# Side-chain swaps in a nanobody against an ATP synthase assembly factor

The target is ATP synthase mitochondrial F1 complex assembly factor 1, from Pentapetalae, possibly a single domain of it.

Target sequence: MKTKLYHLLEHRAADCRYFVIPVWKGSGYTTMFMQVQMPHILFTGLEDYKARGTQAAPYFTVSHYKEFAETKDLVLIRGDIVFVNKLTDSEAKWLLETAQSFYLNDTRYKLVERFNKKTSEFDFKDVLRALDMPVM

Starting nanobody sequence: QVQLQESGGGLVQAGGSLRLSCAASGTTLSILDMGWYRQAPGKERELVAGILSIGFAFYADSVKSRFTISRDNAKNTVYLQMNSLKPEDTAVYYCAASTFPNRFETYWGQGTQVTVSS

Here is the predicted structure of the unmutated complex.
């Protein structure tokens, strides 16, 4: 990703460390719990996290590498799928791109801020609507 | 290196209340998640309640409505208010904290015994 986008992500992630993202599974969705402390992002199954807390292993981890940021205007991104039976490569790629869209798009970032700063006002149906997913 | 110190355990009659406290020290990094786990003899350690740094709390079904977790971020301290205690709540209660999401590390206290008599 471009260095300027990484700096925006890093700034916003320092202010908002948590989010929830639905991943479509054909007949419904499963919700990922996102935890961010740059340069790292963790994605854990939300129901697994609610049942096990810090003992729930993440399904997908993301690391950012800045060694080329100043010389090439480039931040390298590595995603590691920890449980291949929980997320496919295409689902993990979509999940990362979707997380980026929530943090880097000004309209979508309002939902991230609401989750972190006004959690009692947060409605997960707004996330579903933002992604054009069925609101059930 | 995170150090966790629990207090507030003890012996209590069924229907009674206890308040557990856990203070975290030894880190300059933000503590993301804190929580309480318990382990009864012959059972696996299980989550009782967890709380995010933003104040969002979640509970095991067995303690929902009876227990309340709260957090003081300025003191890096988490509390567990346990009401309407039952003999099945008897366990060693452990405080836990996470500060390094990419390391999958959980820091544990030494545990405090809670015993609920009939």
């Amino acid at each position: 990703m471009k260095t300027k986008l990484y700096h925006l992500l890093e700034h916003r992630a320092a202010d908002c460390r948590y989010f929830v993202i639905p991943v479509w599974k054909g007949s419904g969705y499963t919700t990922m719990f996102m935890q961010v402390q740059m340069p790292h992002i963790l994605f854990t199954g939300l129901e697994d996290y609610k049942a096990r807390g810090t003992q729930a292993a993440p399904y997908f981890t993301v690391s950012h590498y800045k060694e080329f940021a100043e010389t090439k205007d480039l931040v390298l991104i590595r995603g590691d799928i920890v449980f291949v039976n929980k997320l496919t490569d295409s689902e993990a790629k979509w999940l990362l791109e979707t997380a980026q869209s929530f943090y880097l798009n000004d309209t979508r970032y309002k939902l991230v801020e609401r989750f972190n700063k006004k959690t009692s006002e947060f409605d997960f149906k707004d996330v579903l609507r933002a992604l054009d997913m069925p609101v059930m | 290196q995170v150090q966790l110190q629990e207090s507030g355990g003890g012996l209590v009659q069924a229907g009674g209340s206890l308040r557990l406290s856990c203070a975290a020290s030894g880190t300059t990094l933000s503590i993301l998640d804190m929580g309480w786990y318990r382990q009864a003899p012959g059972k696996e350690r299980e989550l009782v309640a967890g709380i995010l740094s933003i104040g969002f709390a979640f509970y095991a079904d067995s303690v929902k409505s009876r227990f309340t977790i709260s957090r003081d971020n300025a003191k890096n301290t988490v509390y567990l208010q346990m009401n309407s205690l039952k003999p099945e709540d008897t366990a060693v209660y452990y405080c836990a904290a996470s500060t390094f999401p990419n390391r999958f590390e959980t820091y544990w206290g030494q545990g405090t015994q809670v015993t609920v008599s009939s």

Residues are numbered sequentially along each chain, not by an antibody scheme. At the start, the binder's CDR1 and CDR2 meet target strand residues Y18 and F33 and helical residues Y49, K50, F115 and N116. CDR3 reaches target Q37, H40 and L42, while the framework lies against target A51, R52, T54 and Q55.

All structures and changes in binding here are computed, and none is measured. Each step applies one or two swaps to the running best, initially the starting nanobody.

## Step 1: L52A and N102Y

With L52A and N102Y, predicted affinity falls sharply. In CDR2, binder L52 rests against target Y18, F33 and Y49, whereas the short alanine reaches only Y18. In CDR3, Y102 gives up asparagine's hydrogen bond to target H40 and merely grazes L42. Either loss could matter, and neither swap is kept.

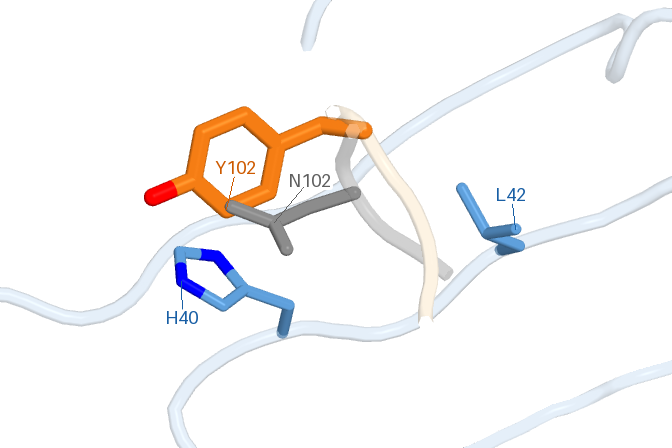
N102Y beside target H40 and L42, with the old side chain gray, the new one orange and target residues blue, as in all close-ups. Only one of the repeated predictions is pictured each time, with dashes for its possible hydrogen bonds; a bond that most other predictions lack is treated as absent in the text.

## Step 2: I54L and F56Y

The CDR2 pair I54L and F56Y underperforms badly in silico. Binder I54 spans target Y18, F115 and N116, but leucine, equal in size and branched differently, holds only Y18. Position 56 just brushes target T119 with either ring. The lost reach at 54 is the likelier cause, and the starting design stays.

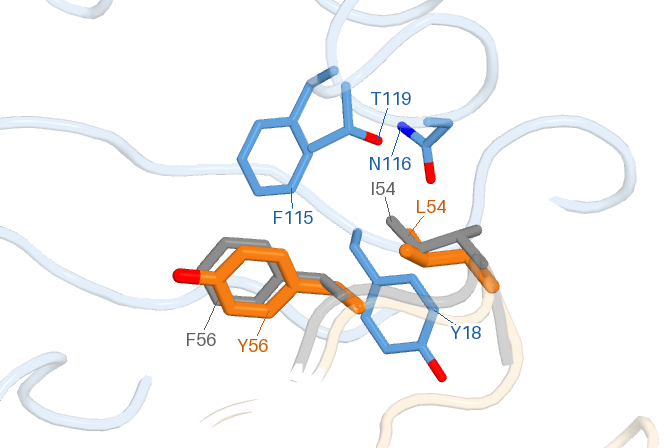
I54L and F56Y with target Y18, F115, N116 and T119.

## Step 3: F58P and S98K

Predicted binding is much weaker with F58P and S98K. Proline in CDR2 still meets target Y49 and K50, but it loses G53 and may strain the binder's backbone. K98 in CDR3 adds a hydrogen bond to the backbone of target T54, which does not rescue the pair. Both are dropped.

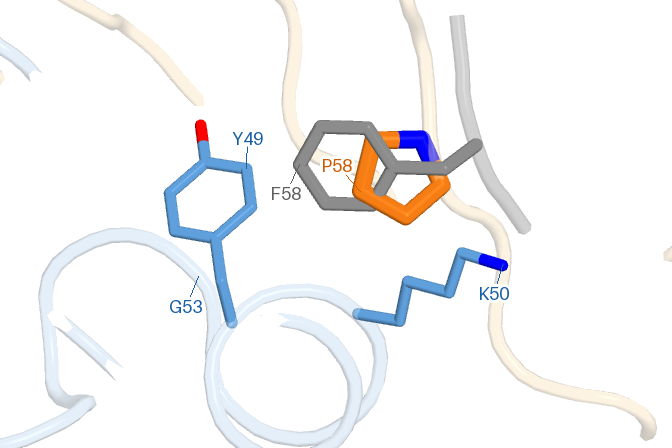
F58P with target Y49, K50 and G53.

## Step 4: S53D and F100L

S53D and F100L leave predicted affinity about level. In CDR2, D53 forms a salt bridge with target R17 and hydrogen-bonds to Y18, though serine's backbone bond to Y18 disappears. In CDR3, L100 meets target Q37, where F100 has no stable partner, but binder P101 loses Q37. Gains and losses may cancel, and the running best is unchanged.

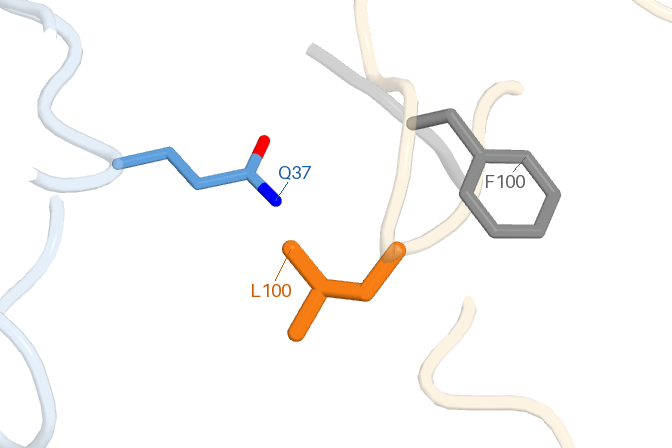
F100L near target Q37, with the old binder laid onto the new pose.

## Step 5: S53D and F56W

Together, S53D and F56W outperform the running best in silico. D53 again pairs with target R17 and bonds to Y18, now also leaning against it. Where binder F56 only skims target T119, the larger tryptophan lies across L46, Y49, K50 and T119. Since S53D brings no net gain in step 4, tryptophan's broad nonpolar face probably matters more, although it is not tested alone. Both swaps carry forward.

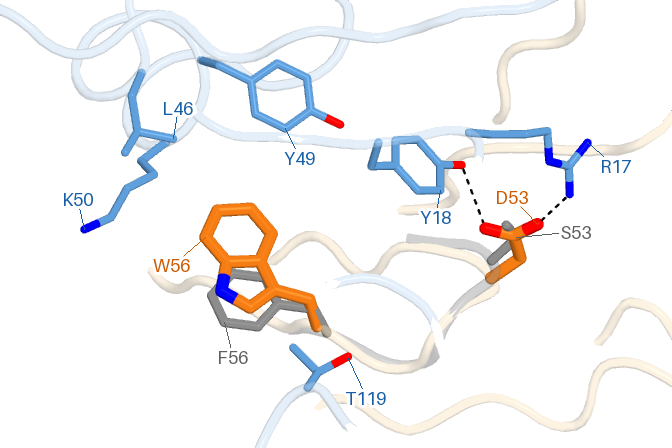
S53D and F56W with target R17, Y18, L46, Y49, K50 and T119.

## Step 6: F104Y

F104Y makes little difference to predicted binding. In the running best, this CDR3 phenylalanine touches target Q35, L42, A57 and P58, while tyrosine retains only P58. The contacts do not explain why so little changes. F104 stays.

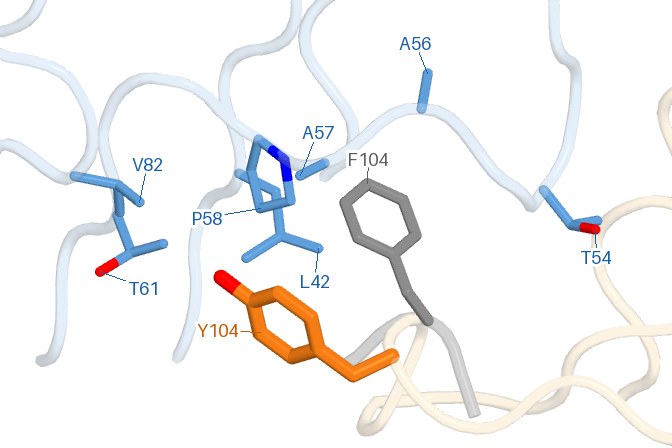
F104Y with target L42, T54, A56, A57, P58, T61 and V82.

## Step 7: F58Y

Predicted affinity rises with F58Y alone. Both rings cover target Y49, K50 and G53, and the added hydroxyl shows no new hydrogen bond. Elsewhere, binder D33 and F100 gain target T54 and V36 respectively, while binder L52 loses Y49 and T106 loses its packing against T54. A small resettling of the interface may be responsible. Y58 joins the running best.

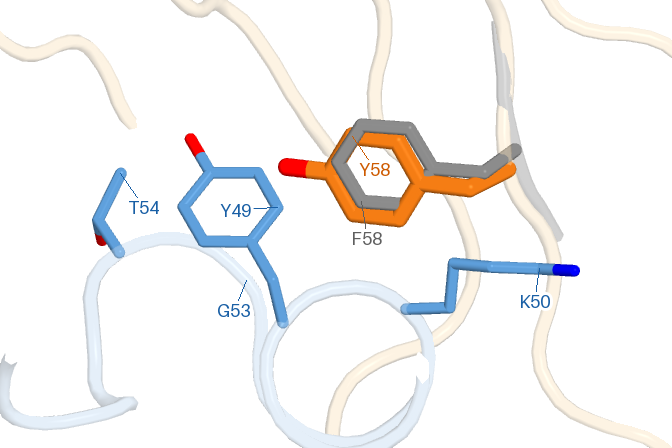
F58Y with target Y49, K50, G53 and T54.

## Step 8: I54V and Y58F

Combining I54V with Y58F makes predicted binding far weaker. Valine keeps target Y18 but loses F115 and N116, just as leucine does. F58 keeps the same partners as tyrosine, yet undoes step 7. The drop is larger than that reversal alone would suggest, pointing to isoleucine's shape at 54. Neither swap is adopted.

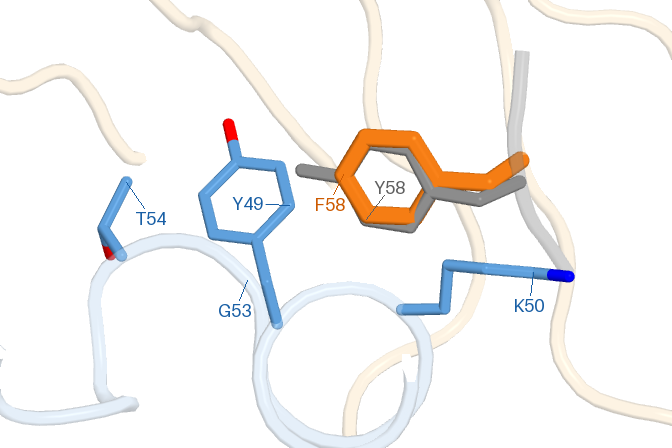
Y58F with target Y49, K50, G53 and T54.

## Step 9: F100Y

In silico, F100Y performs about as well as the running best. Binder F100 by now touches target V36, Q37, H40 and L42, and tyrosine keeps only Q37. The ring's wider contacts may therefore contribute little. The swap is not retained.

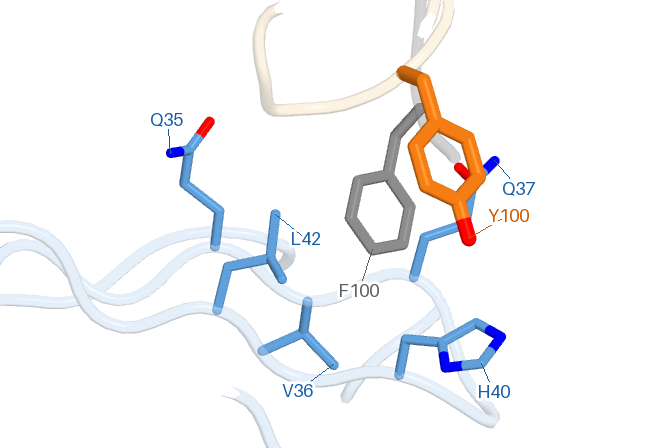
F100Y with target Q35, V36, Q37, H40 and L42.

## Step 10: D33Q and L52E

D33Q and L52E bring a steep fall in predicted affinity. In CDR1, Q33 stays against target T54 but loses aspartate's hydrogen bond to Y49. E52 bonds to Y49 instead, abandoning target Y18 and F33. A charged carboxylate is plausibly a poor substitute for leucine beside these aromatic rings, though the swaps cannot be separated. Both are discarded.

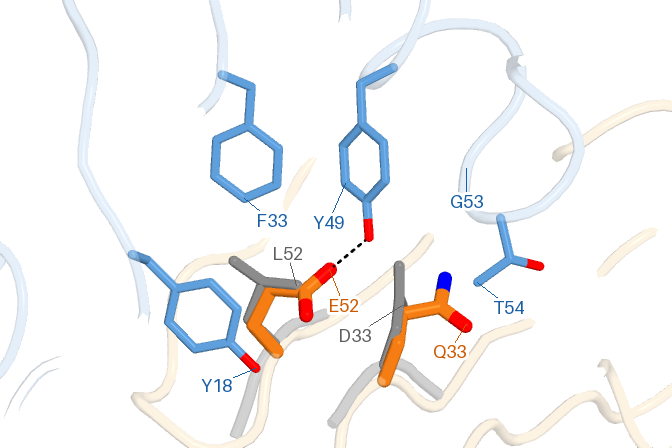
L52E and D33Q with target Y18, F33, Y49, G53 and T54.

## Step 11: L52M and Y59L

The design carrying L52M and Y59L underperforms in silico. Methionine keeps target Y18 and F33 and adds Y49, while its CDR2 neighbor L59 loses tyrosine's faint touch on target K50. The contacts offer no clear explanation, although methionine's flexibility could carry a cost. The running best stands.

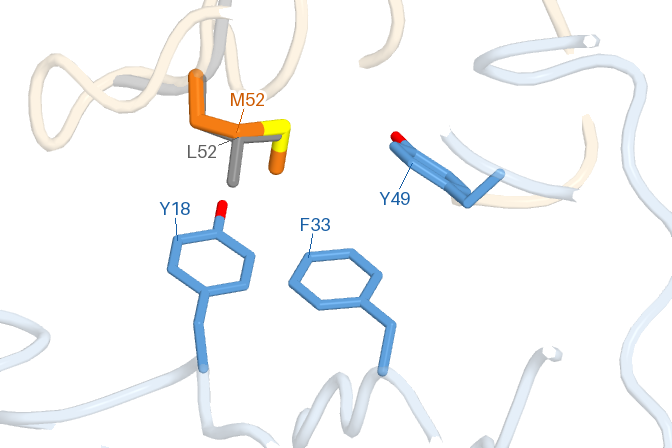
L52M with target Y18, F33 and Y49.

## Step 12: R103I

Predicted affinity holds roughly steady with R103I. This CDR3 arginine has no lasting target contact, whereas isoleucine meets Q37 and L42, and binder P101 gains a backbone hydrogen bond to Q37. Binder D53 and F100, however, lose their packing against target Y18 and V36 respectively, perhaps offsetting the gains. R103 remains.

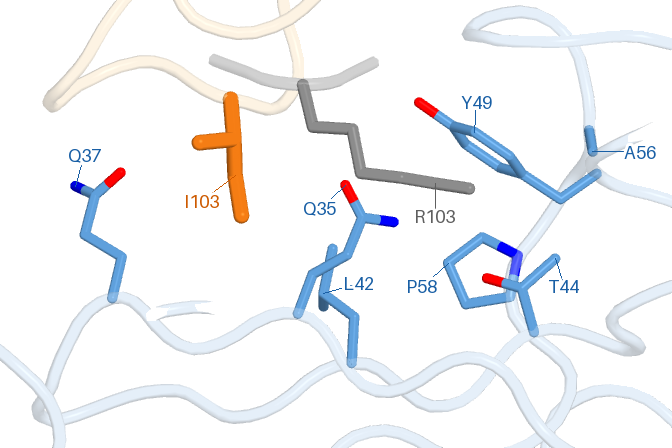
R103I with target Q35, Q37, L42, T44, Y49, A56 and P58.

## Step 13: F100S and P101S

With F100S and P101S, predicted binding is stronger. S100 gives up the ring's contacts and only grazes target R17 and Q37. S101 turns proline's faint touch on Q37 into a backbone hydrogen bond, and binder T99 makes one too. Binder L32 and N102 settle against target Q37 and H40 respectively, while the D53 salt bridge disappears. Shedding a bulky ring and a rigid proline may let CDR3 fit better. The pair carries forward.

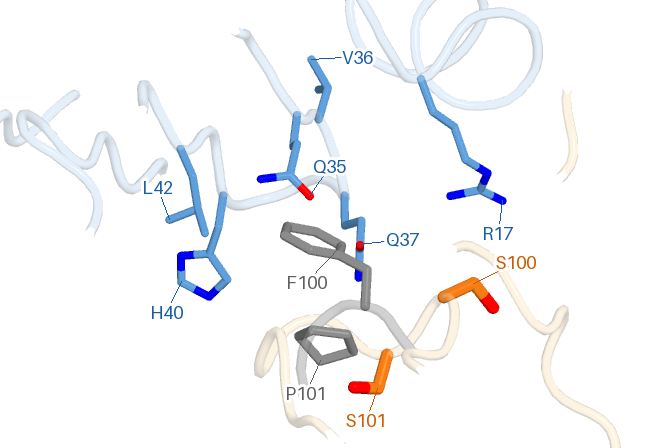
F100S and P101S with target R17, Q35, V36, Q37, H40 and L42.

## Step 14: L52I and S101Q

Predicted affinity falls with L52I and S101Q. Isoleucine preserves leucine's contacts with target Y18 and F33. Q101 loses the backbone bond to target Q37, although S100 gains one, and binder F104 slips off Q37 and H40. The visible losses lie in CDR3, but altered branching at 52 could also contribute. Neither swap is kept.

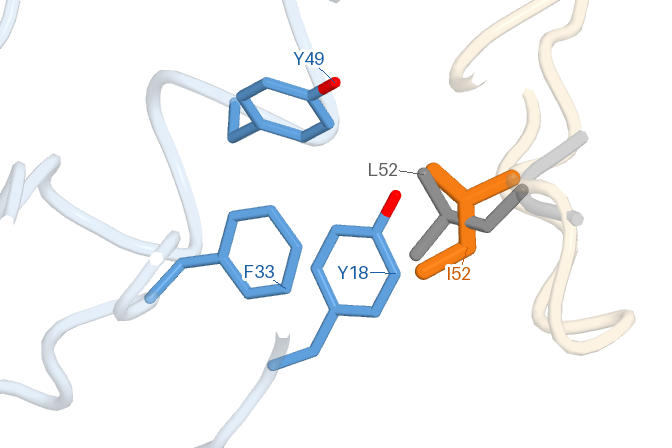
L52I with target Y18, F33 and Y49.

## Step 15: D33H and Y58L

D33H and Y58L give weaker predicted binding. H33 preserves the hydrogen bond to target Y49 and the contact with T54. L58 keeps target Y49 and K50 but loses G53, as proline does, and binder W56 trades K50 for F33. A flat ring probably covers this helical surface better, though histidine may share the blame. The running best is retained.

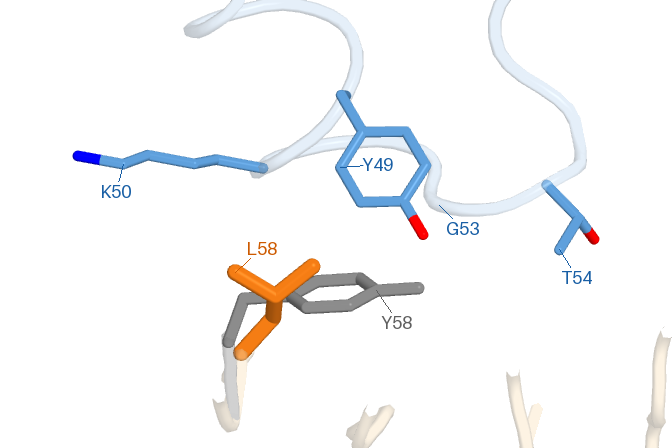
Y58L with target Y49, K50, G53 and T54.

## The resulting design

The best design overall comes from step 13 and carries S53D, F56W, F58Y, F100S and P101S. It far outperforms the start in silico, and its interface is predicted with confidence.

Final nanobody sequence: QVQLQESGGGLVQAGGSLRLSCAASGTTLSILDMGWYRQAPGKERELVAGILDIGWAYYADSVKSRFTISRDNAKNTVYLQMNSLKPEDTAVYYCAASTSSNRFETYWGQGTQVTVSS

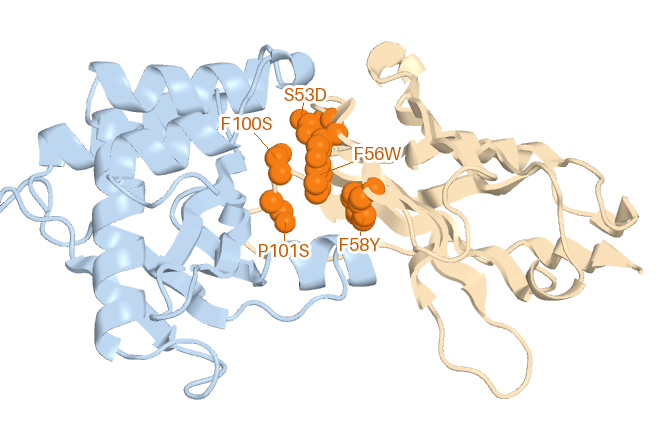
The whole final complex, with the target pale blue, the binder pale orange and side chains that differ from the start as orange spheres.

## What this target wants

The predictions favor a closely fitted, largely nonpolar CDR2: binder L52 against target Y18 and F33, I54 reaching F115 and N116, W56 across L46, Y49 and K50, and Y58 extending to G53. Binder D53 and D33 supply hydrogen bonds to target Y18 and Y49 respectively, and the salt bridge to R17 appears dispensable.

In CDR3, they favor small serines at 100 and 101, with backbone bonds to target Q37 and F104 lying alongside. Binder Y37, L47, T106 and W108 hold the target stretch from A51 to Q55, but are never varied.

The predictions argue against replacing L52 or I54, even conservatively, against losing the ring at 58, and more tentatively against changing D33 or enlarging S101. These warnings come from paired swaps, so blame for any single residue remains an inference.